# A minibinder on the strands of a Providencia chaperone

The most distinctive residue of this site is a phenylalanine set among hydrophobic side chains on the target's β-strands. The target is a molecular chaperone from Providencia, possibly just one domain of it, and the binder is a 64-residue miniprotein.

Target sequence: MCPPPVTKIAANDGAQLQIRFIGDKLPTNKESVFYLNVLDIAPKPKQINSANMLQFAIQTRIKVFYRPIALINKPDDLINNIKFHLAKDGIIVNNPTPYFLSIANIYLANNESRSITKSSMIAPFSSQIFPSTAVINHGENITMIYIDDTGKQIQYQTKL

Starting binder: MAILKVTIYPTGGDEYYIQVEFLDEDGNVLFSFNDIVPLKKLSKEERKKGDRRLVITIDDERVS

Predicted starting complex, target first:
């Protein structure tokens, strides 16, 4: 897929773009993620004093999840399918679902100071190791703060 | 092939609405969402200098 073109708009005007994906067909059995980047470039000062030229640019990065139609009805209890395993040097989190798992935080012993990760994401049908130098015991309480489809942070507690 | 339709509308302030729609090959909307994108508020002087430019790119991440 080629990046979309630069769109020029007048002040207080709008734009509509169509962007075609060229290449591989999107999977039908799992979510895909894309990042839509919007870079706002203010009108350029006329030439010349480039040493003093101010470039005002704001970049917004929007995560776009594509959910195939077969997956539109996400069960409420899918979080219970997420598995946590104690590893030698951290924790393994397994996502056996066809959906991305967006994680805001994982911490131990109900203590946010014992955070092992912040702002992470686990792809469908995937596992990820989160390293930790702290001692982690079998049976220890784990709290995961994850982000639901509406962007709300939700607490999930379990034990290793 | 999927088609991504991006529509950006001004709010009258320093923000724009962005609507993202995924379309099938026949043009039917498979799903859509809306968000707010903060844009730099242009001074009167900046507005006189010309149009702003929006660069819109898409990165994909295909993981197994």
């Amino acid at each position: 897929m080629c990046p979309p073109p630069v769109t020029k708009i007048a002040a207080n005007d709008g734009a509509q773009l169509q962007i075609r994906f060229i290449g591989d067909k999107l999977p039908t059995n799992k979510e895909s993620v894309f990042y839509l980047n919007v870079l706002d470039i203010a009108p350029k000062p006329k030439q010349i004093n480039s040493a003093n030229m101010l470039q005002f640019a704001i970049q917004t990065r929007i995560k776009v999840f594509y959910r195939p139609i077969a997956l539109i009805n996400k069960p409420d209890d899918l979080i219970n399918n997420i598995k946590f395993h104690l590893a030698k040097d951290g924790i393994i989190v397994n996502n056996p679902t066809p959906y991305f798992l967006s994680i805001a935080n994982i911490y131990l012993a109900n203590n946010e100071s014992r955070s092992i990760t912040k702002s992470s994401m686990i792809a469908p049908f995937s596992s990820q190791i989160f390293p930790s130098t702290a001692v982690i015991n079998h049976g220890e309480n784990i709290t995961m703060i994850y982000i639901d489809d509406t962007g709300k942070q939700i607490q999930y507690q379990t034990k290793l | 092939m999927a088609i991504l339709k991006v529509t950006i509308y001004p709010t009258g302030g320093d923000e724009y609405y962005i609507q993202v729609e995924f379309l099938d090959e026949d043009g039917n909307v498979l799903f859509s969402f809306n968000d707010i994108v903060p844009l730099k508020k242009l001074s009167k002087e900046e507005r006189k200098k010309g149009d702003r430019r929006l660069v819109i790119t898409i990165d994909d991440e295909r993981v197994s």

That phenylalanine is target Phe34. Binder strand 1 pairs with the target backbone from Ala15 to Ile19, strand 4 pairs along Tyr35 to Ile41, and strands 2 and 3 contribute side chains. Every structure and outcome here is computed by a structure prediction model, and binding has not been measured. Each trial makes one substitution in the binder and is compared with the working design, the best so far.

## The aromatic patch and strand 3

Trial 1 is Leu4→Trp. In strand 1, the leucine makes a backbone hydrogen bond with target Ile19 and touches both Ile19 and Phe21. The result is a large predicted gain, and Trp4 enters the working design. Tryptophan keeps the Ile19 interactions and trades Phe21 for Phe34, suggesting that its broad ring fills hydrophobic space beyond leucine's reach.

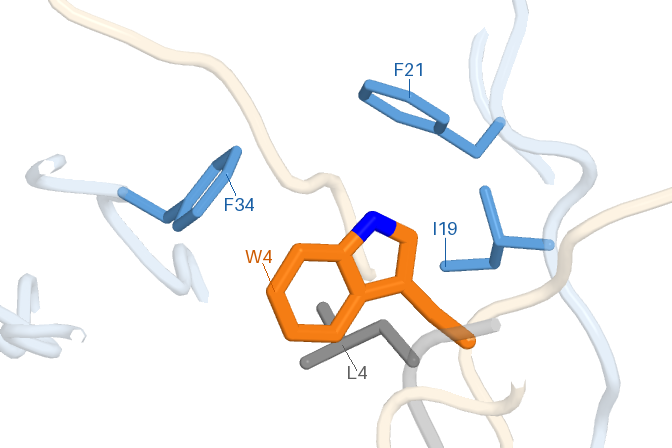
Leu4→Trp beside target Ile19, Phe21 and Phe34, with the old side chain gray, the new one orange and target residues blue. Throughout, dashed lines are the polar contacts of just the one model drawn; the text counts only contacts that most of the models share.

Trial 2, Leu30→Phe, changes a strand 3 residue resting against target Tyr66. It ranks worse and is dropped. The ring adds target Ile69 and Ile72, but binder Ala2 and Ile8 lose side-chain contacts with target Phe21 and Ala15. The extra reach may come at the cost of fit along strand 1.

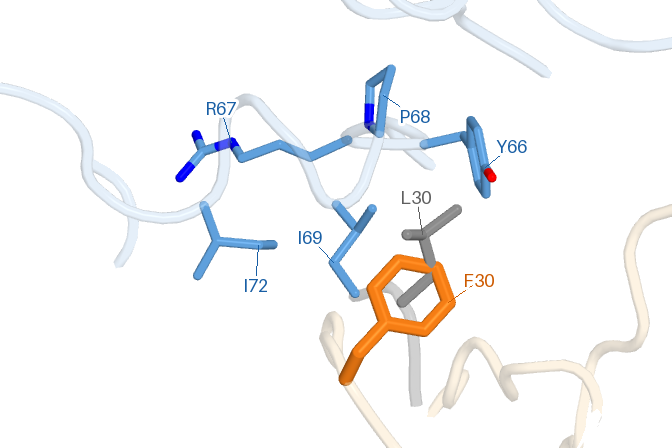
Leu30→Phe near target Tyr66, Ile69 and Ile72, with the old binder overlaid on the new pose.

In trial 3, Phe33→Trp enlarges a ring lying against target Ile62 and Val64. This variant is much less likely to bind, by the model. Tryptophan touches the same residues, while binder Asp35 and Val37 lose target Ile62 and Val38. The bulkier ring probably props its neighbors away from the surface.

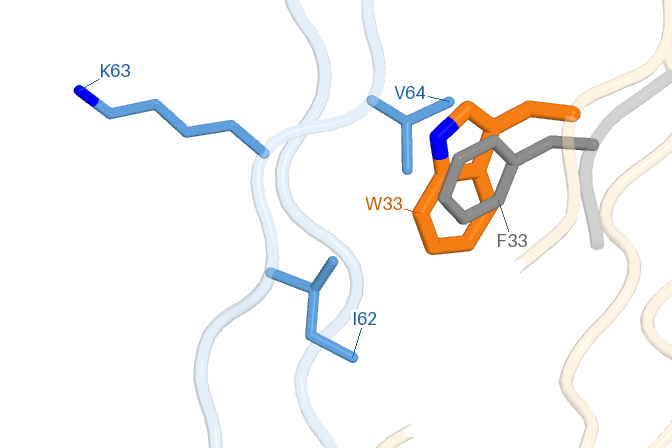
Phe33→Trp beside target Ile62, Lys63 and Val64.

Trial 4, Phe33→Asp, puts a small, charged residue at that same Ile62 and Val64 patch. It gives a predicted loss, though a milder one than tryptophan. Aspartate finds no lasting contact, and the same neighbors lose theirs. The position seems to need a nonpolar group of about phenylalanine's size, so Phe33 stays.

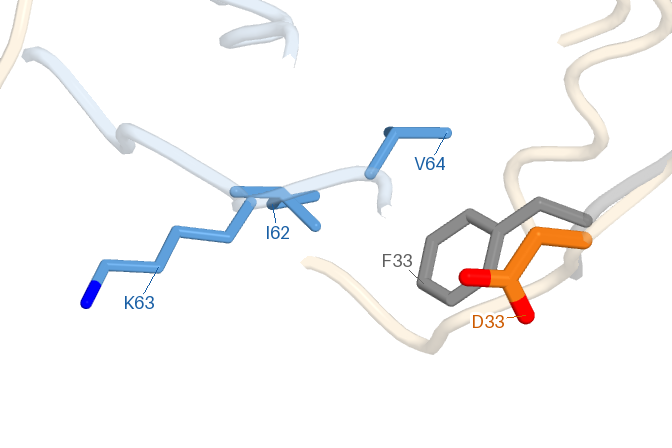
Phe33→Asp with target Ile62, Lys63 and Val64.

## Along the paired edges

Trial 5 is Ile3→Met, at a strand 1 residue touching target Gln18. The substitution is expected to enhance affinity and is carried forward. Methionine still touches Gln18, while binder Val20 picks up target Leu36 and a few other contacts disappear. A flexible, unbranched chain may let the strands settle better, but the contacts give no clear explanation.

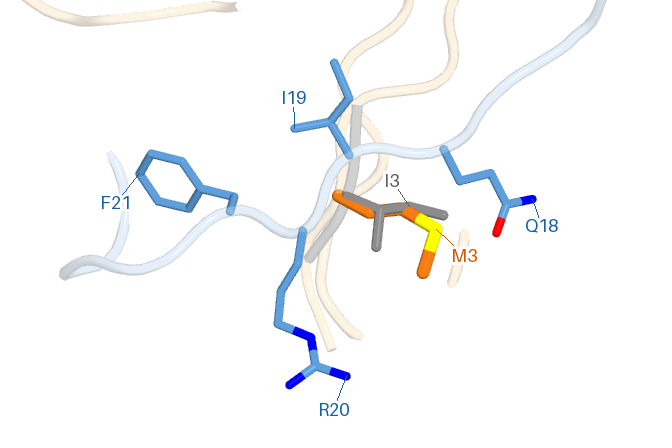
Ile3→Met beside target Gln18, Ile19, Arg20 and Phe21.

Trial 6 tries Arg53→Met in strand 4. The arginine touches target Lys8 and Ile41 and pairs with the Ile41 backbone. The variant ranks about the same and is not adopted. Methionine preserves the Ile41 interactions and exchanges Lys8 for target Val6, so the positive charge appears dispensable here.

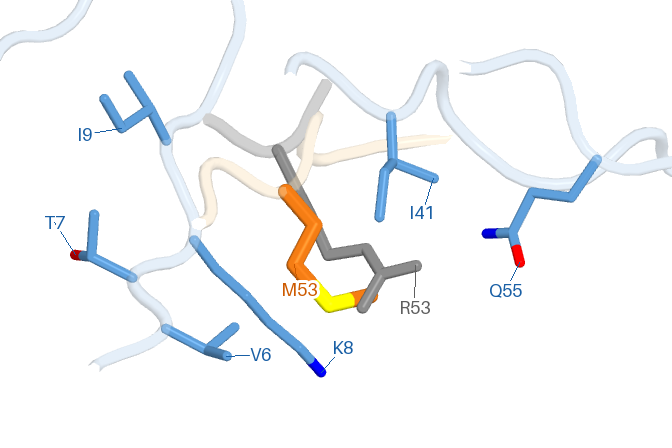
Arg53→Met near target Val6, Lys8 and Ile41.

In trial 7, Pro10→Asn alters the end of strand 1, which lies against target Asn12 and Asp13. There is essentially no predicted change, and proline remains. Asparagine hydrogen bonds to the backbone of target Ile9 and Ala10, and its own backbone bonds with Asn12 and Asp13. These bonds may only replace ones to water, and binder Leu42 meanwhile loses target Ala42 and Pro43.

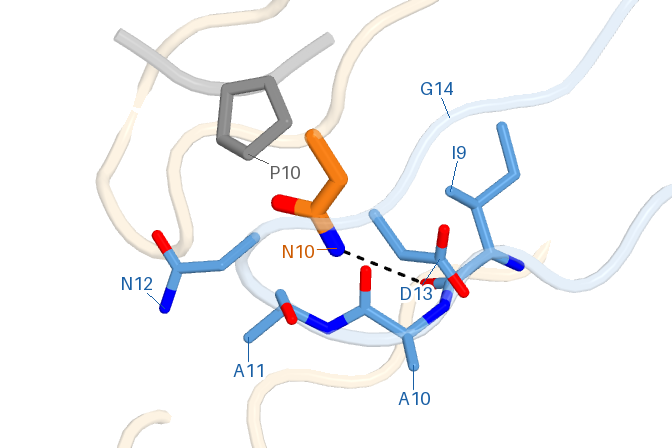
Pro10→Asn alongside the target stretch from Ile9 to Gly14.

## The central strands and the Asp40 side of the target

Trial 8, Val20→Arg, replaces a strand 2 residue touching target Leu36. It ranks far worse, and the model cannot place the binder reliably. There are no trustworthy new contacts to read, but a long, charged side chain is probably hard to accommodate in this hydrophobic interior.

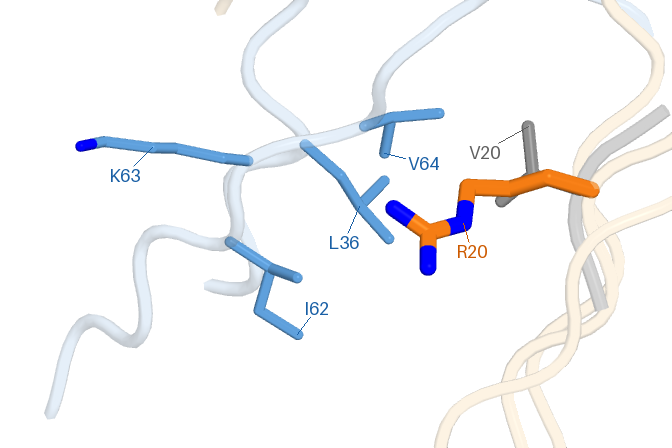
Val20→Arg overlaid on the earlier design's pose, with target Leu36, Ile62 and Val64.

Trial 9 is Arg52→Ile. The arginine lies against target Asp40 and forms a salt bridge with it. This substitution is expected to reduce affinity and is discarded. Isoleucine makes a backbone hydrogen bond with target Ile9, but the salt bridge goes, as do binder Leu42's contacts with target Ala42 and Pro43. Arginine may help hold this region against the target.

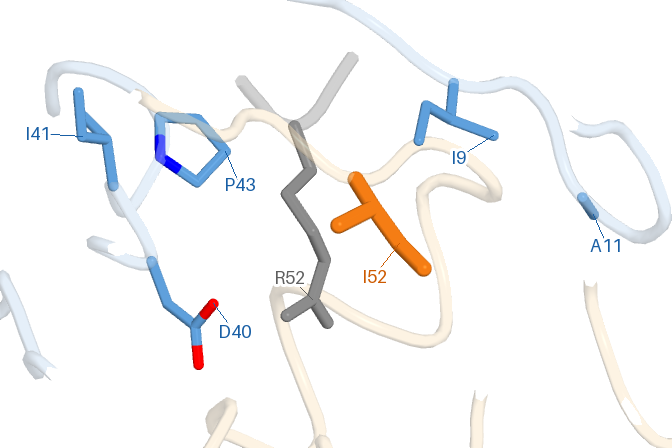
Arg52→Ile near target Ile9, Asp40 and Pro43.

Trial 10, Phe31→Leu, removes a strand 3 ring that contacts target Phe34 and Tyr66. The variant is less likely to bind, by the model, and is set aside. Leucine retains Tyr66 and meets target Val64 in place of Phe34. It is apparently a poorer bridge between the target's aromatic rings.

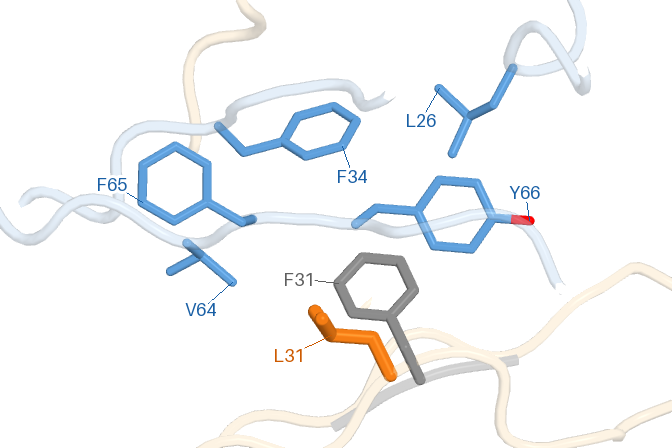
Phe31→Leu among target Phe34, Val64 and Tyr66.

Trial 11 makes Leu54→Asn, where the leucine touches target Ile9 and Asp40. A large predicted loss follows, with no dependable placement of the binder. Asparagine is similar in size but polar, so strand 4 likely needs a hydrophobic anchor here.

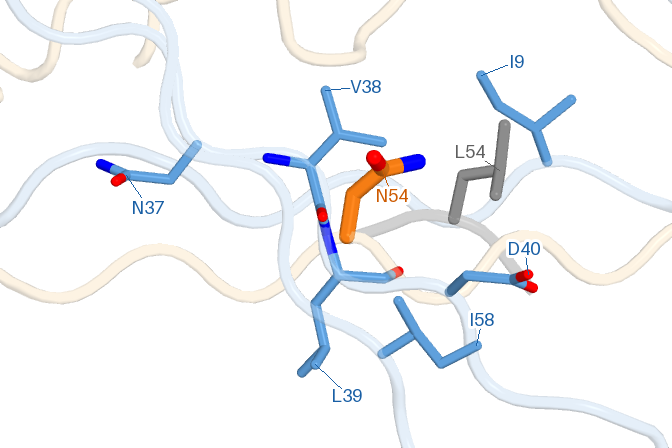
Leu54→Asn overlaid on the earlier design's pose, with target Ile9, Val38 and Asp40.

Trial 12, Phe31→Tyr, adds a hydroxyl to the ring between target Phe34 and Tyr66. It ranks far worse. Tyrosine hydrogen bonds to the backbone of target Phe65 and touches Phe65 and Tyr66, but leaves Phe34. Both replacements at this position give up Phe34, which suggests that this contact matters more than a new hydrogen bond. Phe31 stays.

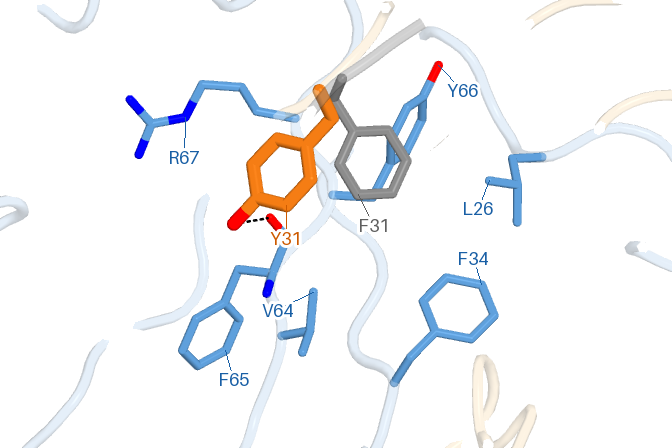
Phe31→Tyr with target Phe34, Phe65 and Tyr66.

In trial 13, Arg52→Ala trims away the salt-bridge partner of target Asp40. The predicted loss is large. Like isoleucine, alanine makes a backbone bond with target Ile9 and offers Asp40 nothing. Its poorer showing suggests that side-chain bulk or strand preference counts alongside charge, and Arg52 is retained.

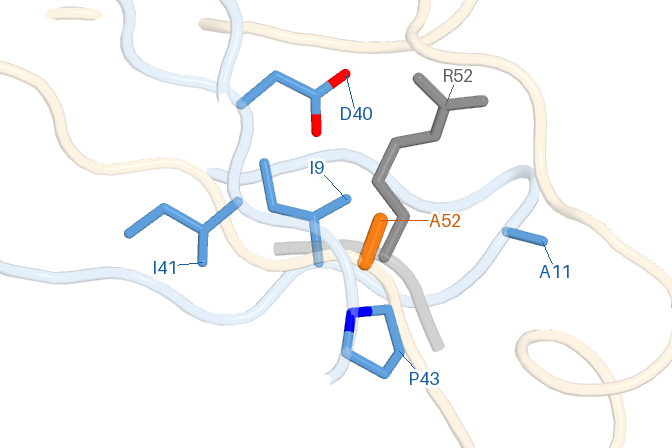
Arg52→Ala near target Ile9, Asp40 and Pro43.

## The binder's loops and the Phe21 side of the target

Trial 14 is Ser43→Leu, at a loop residue with no persistent target contact. The variant is far less likely to bind, by the model, which finds no convincing arrangement for the complex. Contacts do not explain this. Serine may support the binder's own fold, as it often does just ahead of a helix.

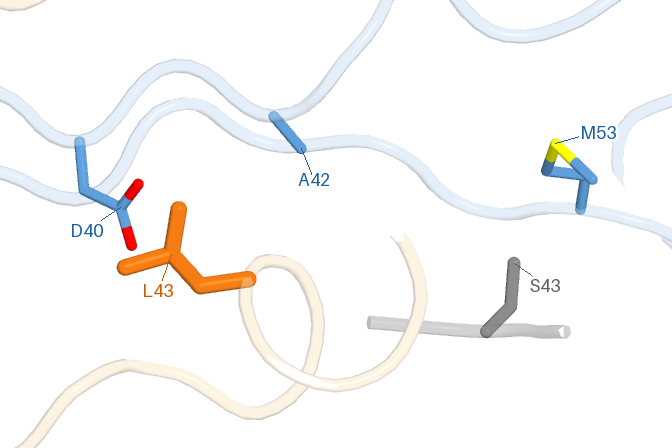
Ser43→Leu overlaid on the earlier design's pose, with target Asp40, Ala42 and Met53.

Trial 15, Phe22→Tyr, modifies a strand 2 ring touching target Phe21 and Leu26. It is expected to reduce affinity sharply and is rejected. Tyrosine hydrogen bonds to the Leu26 backbone but leaves Phe21. The binder shifts, and its Ala2 pairs with target Gly23 instead of Phe21. Satisfying the hydroxyl seems to pull this end out of position.

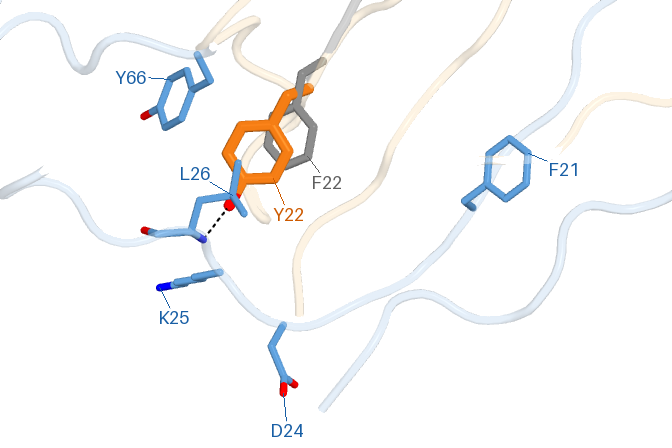
Phe22→Tyr beside target Phe21, Leu26 and Tyr66.

Trial 16, Trp4→Leu, restores the original residue where tryptophan contacts target Ile19 and Phe34, now with Met3 next door. It ranks far worse, so Trp4 stays. Leucine keeps only the backbone bond with Ile19, supporting the idea that the large ring is what fills this space.

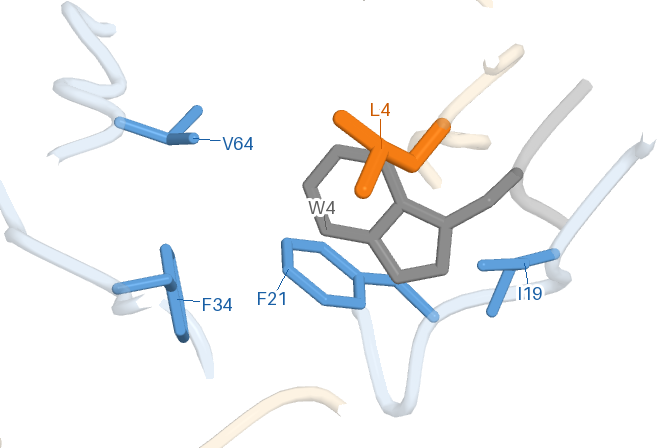
Trp4→Leu with target Ile19, Phe21 and Phe34.

Trial 17 is Gly50→Tyr, in a loop where glycine only grazes target Pro43. It brings a predicted gain and joins the working design. Tyrosine lies along target Pro43, Lys44 and Pro45, while binder Lys49 gives up Pro43 and Lys44. Aromatic rings stack well against proline, which probably explains the benefit.

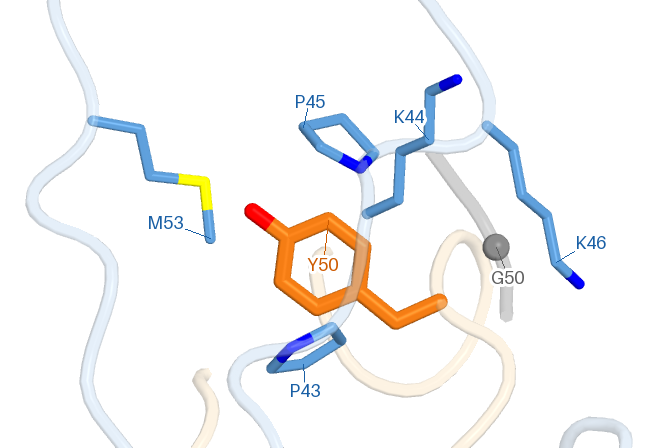
Gly50→Tyr alongside target Pro43, Lys44 and Pro45.

## What the target wants

The best design overall carries Ile3→Met, Leu4→Trp and Gly50→Tyr. It ranks far better than the start, with a confidently predicted interface.

Final binder: MAMWKVTIYPTGGDEYYIQVEFLDEDGNVLFSFNDIVPLKKLSKEERKKYDRRLVITIDDERVS

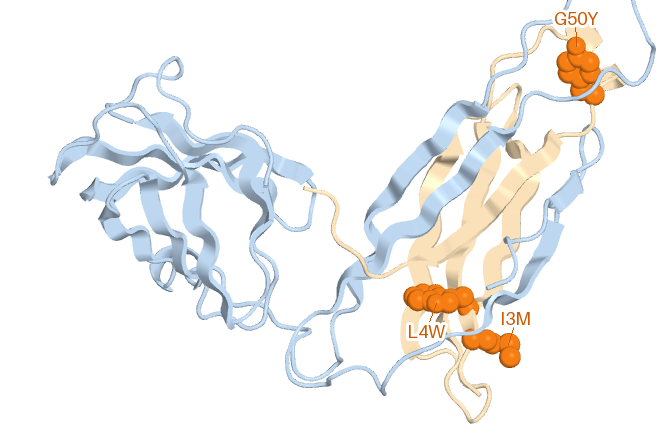
The final complex, with the target pale blue, the binder pale orange and side chains that differ from the start shown as orange spheres.

The predictions favor a binder that pairs strands 1 and 4 with the target backbone and fills the space between with well-fitted hydrophobic side chains. Binder Trp4 covers target Ile19, Phe21 and Phe34. Phenylalanine is preferred at binder position 22 against target Phe21 and Leu26, at 31 against Phe34 and Tyr66, and at 33 against Ile62 and Val64. Binder Val20 and Leu54 should stay nonpolar.

Around the edges, the model favors binder Met3, Leu30 and Ser43, with Tyr50 against the target's proline-rich loop. Arg52 outranks both replacements, although its salt bridge to target Asp40 is absent from the final model. Binder positions 10 and 53 tolerate the alternatives tried.

The predictions argue against hydroxyls on binder rings 22 and 31, extra bulk at 30 and 33, and charge in the hydrophobic interior. On this surface, a new hydrogen bond does not appear to repay a lost aromatic contact.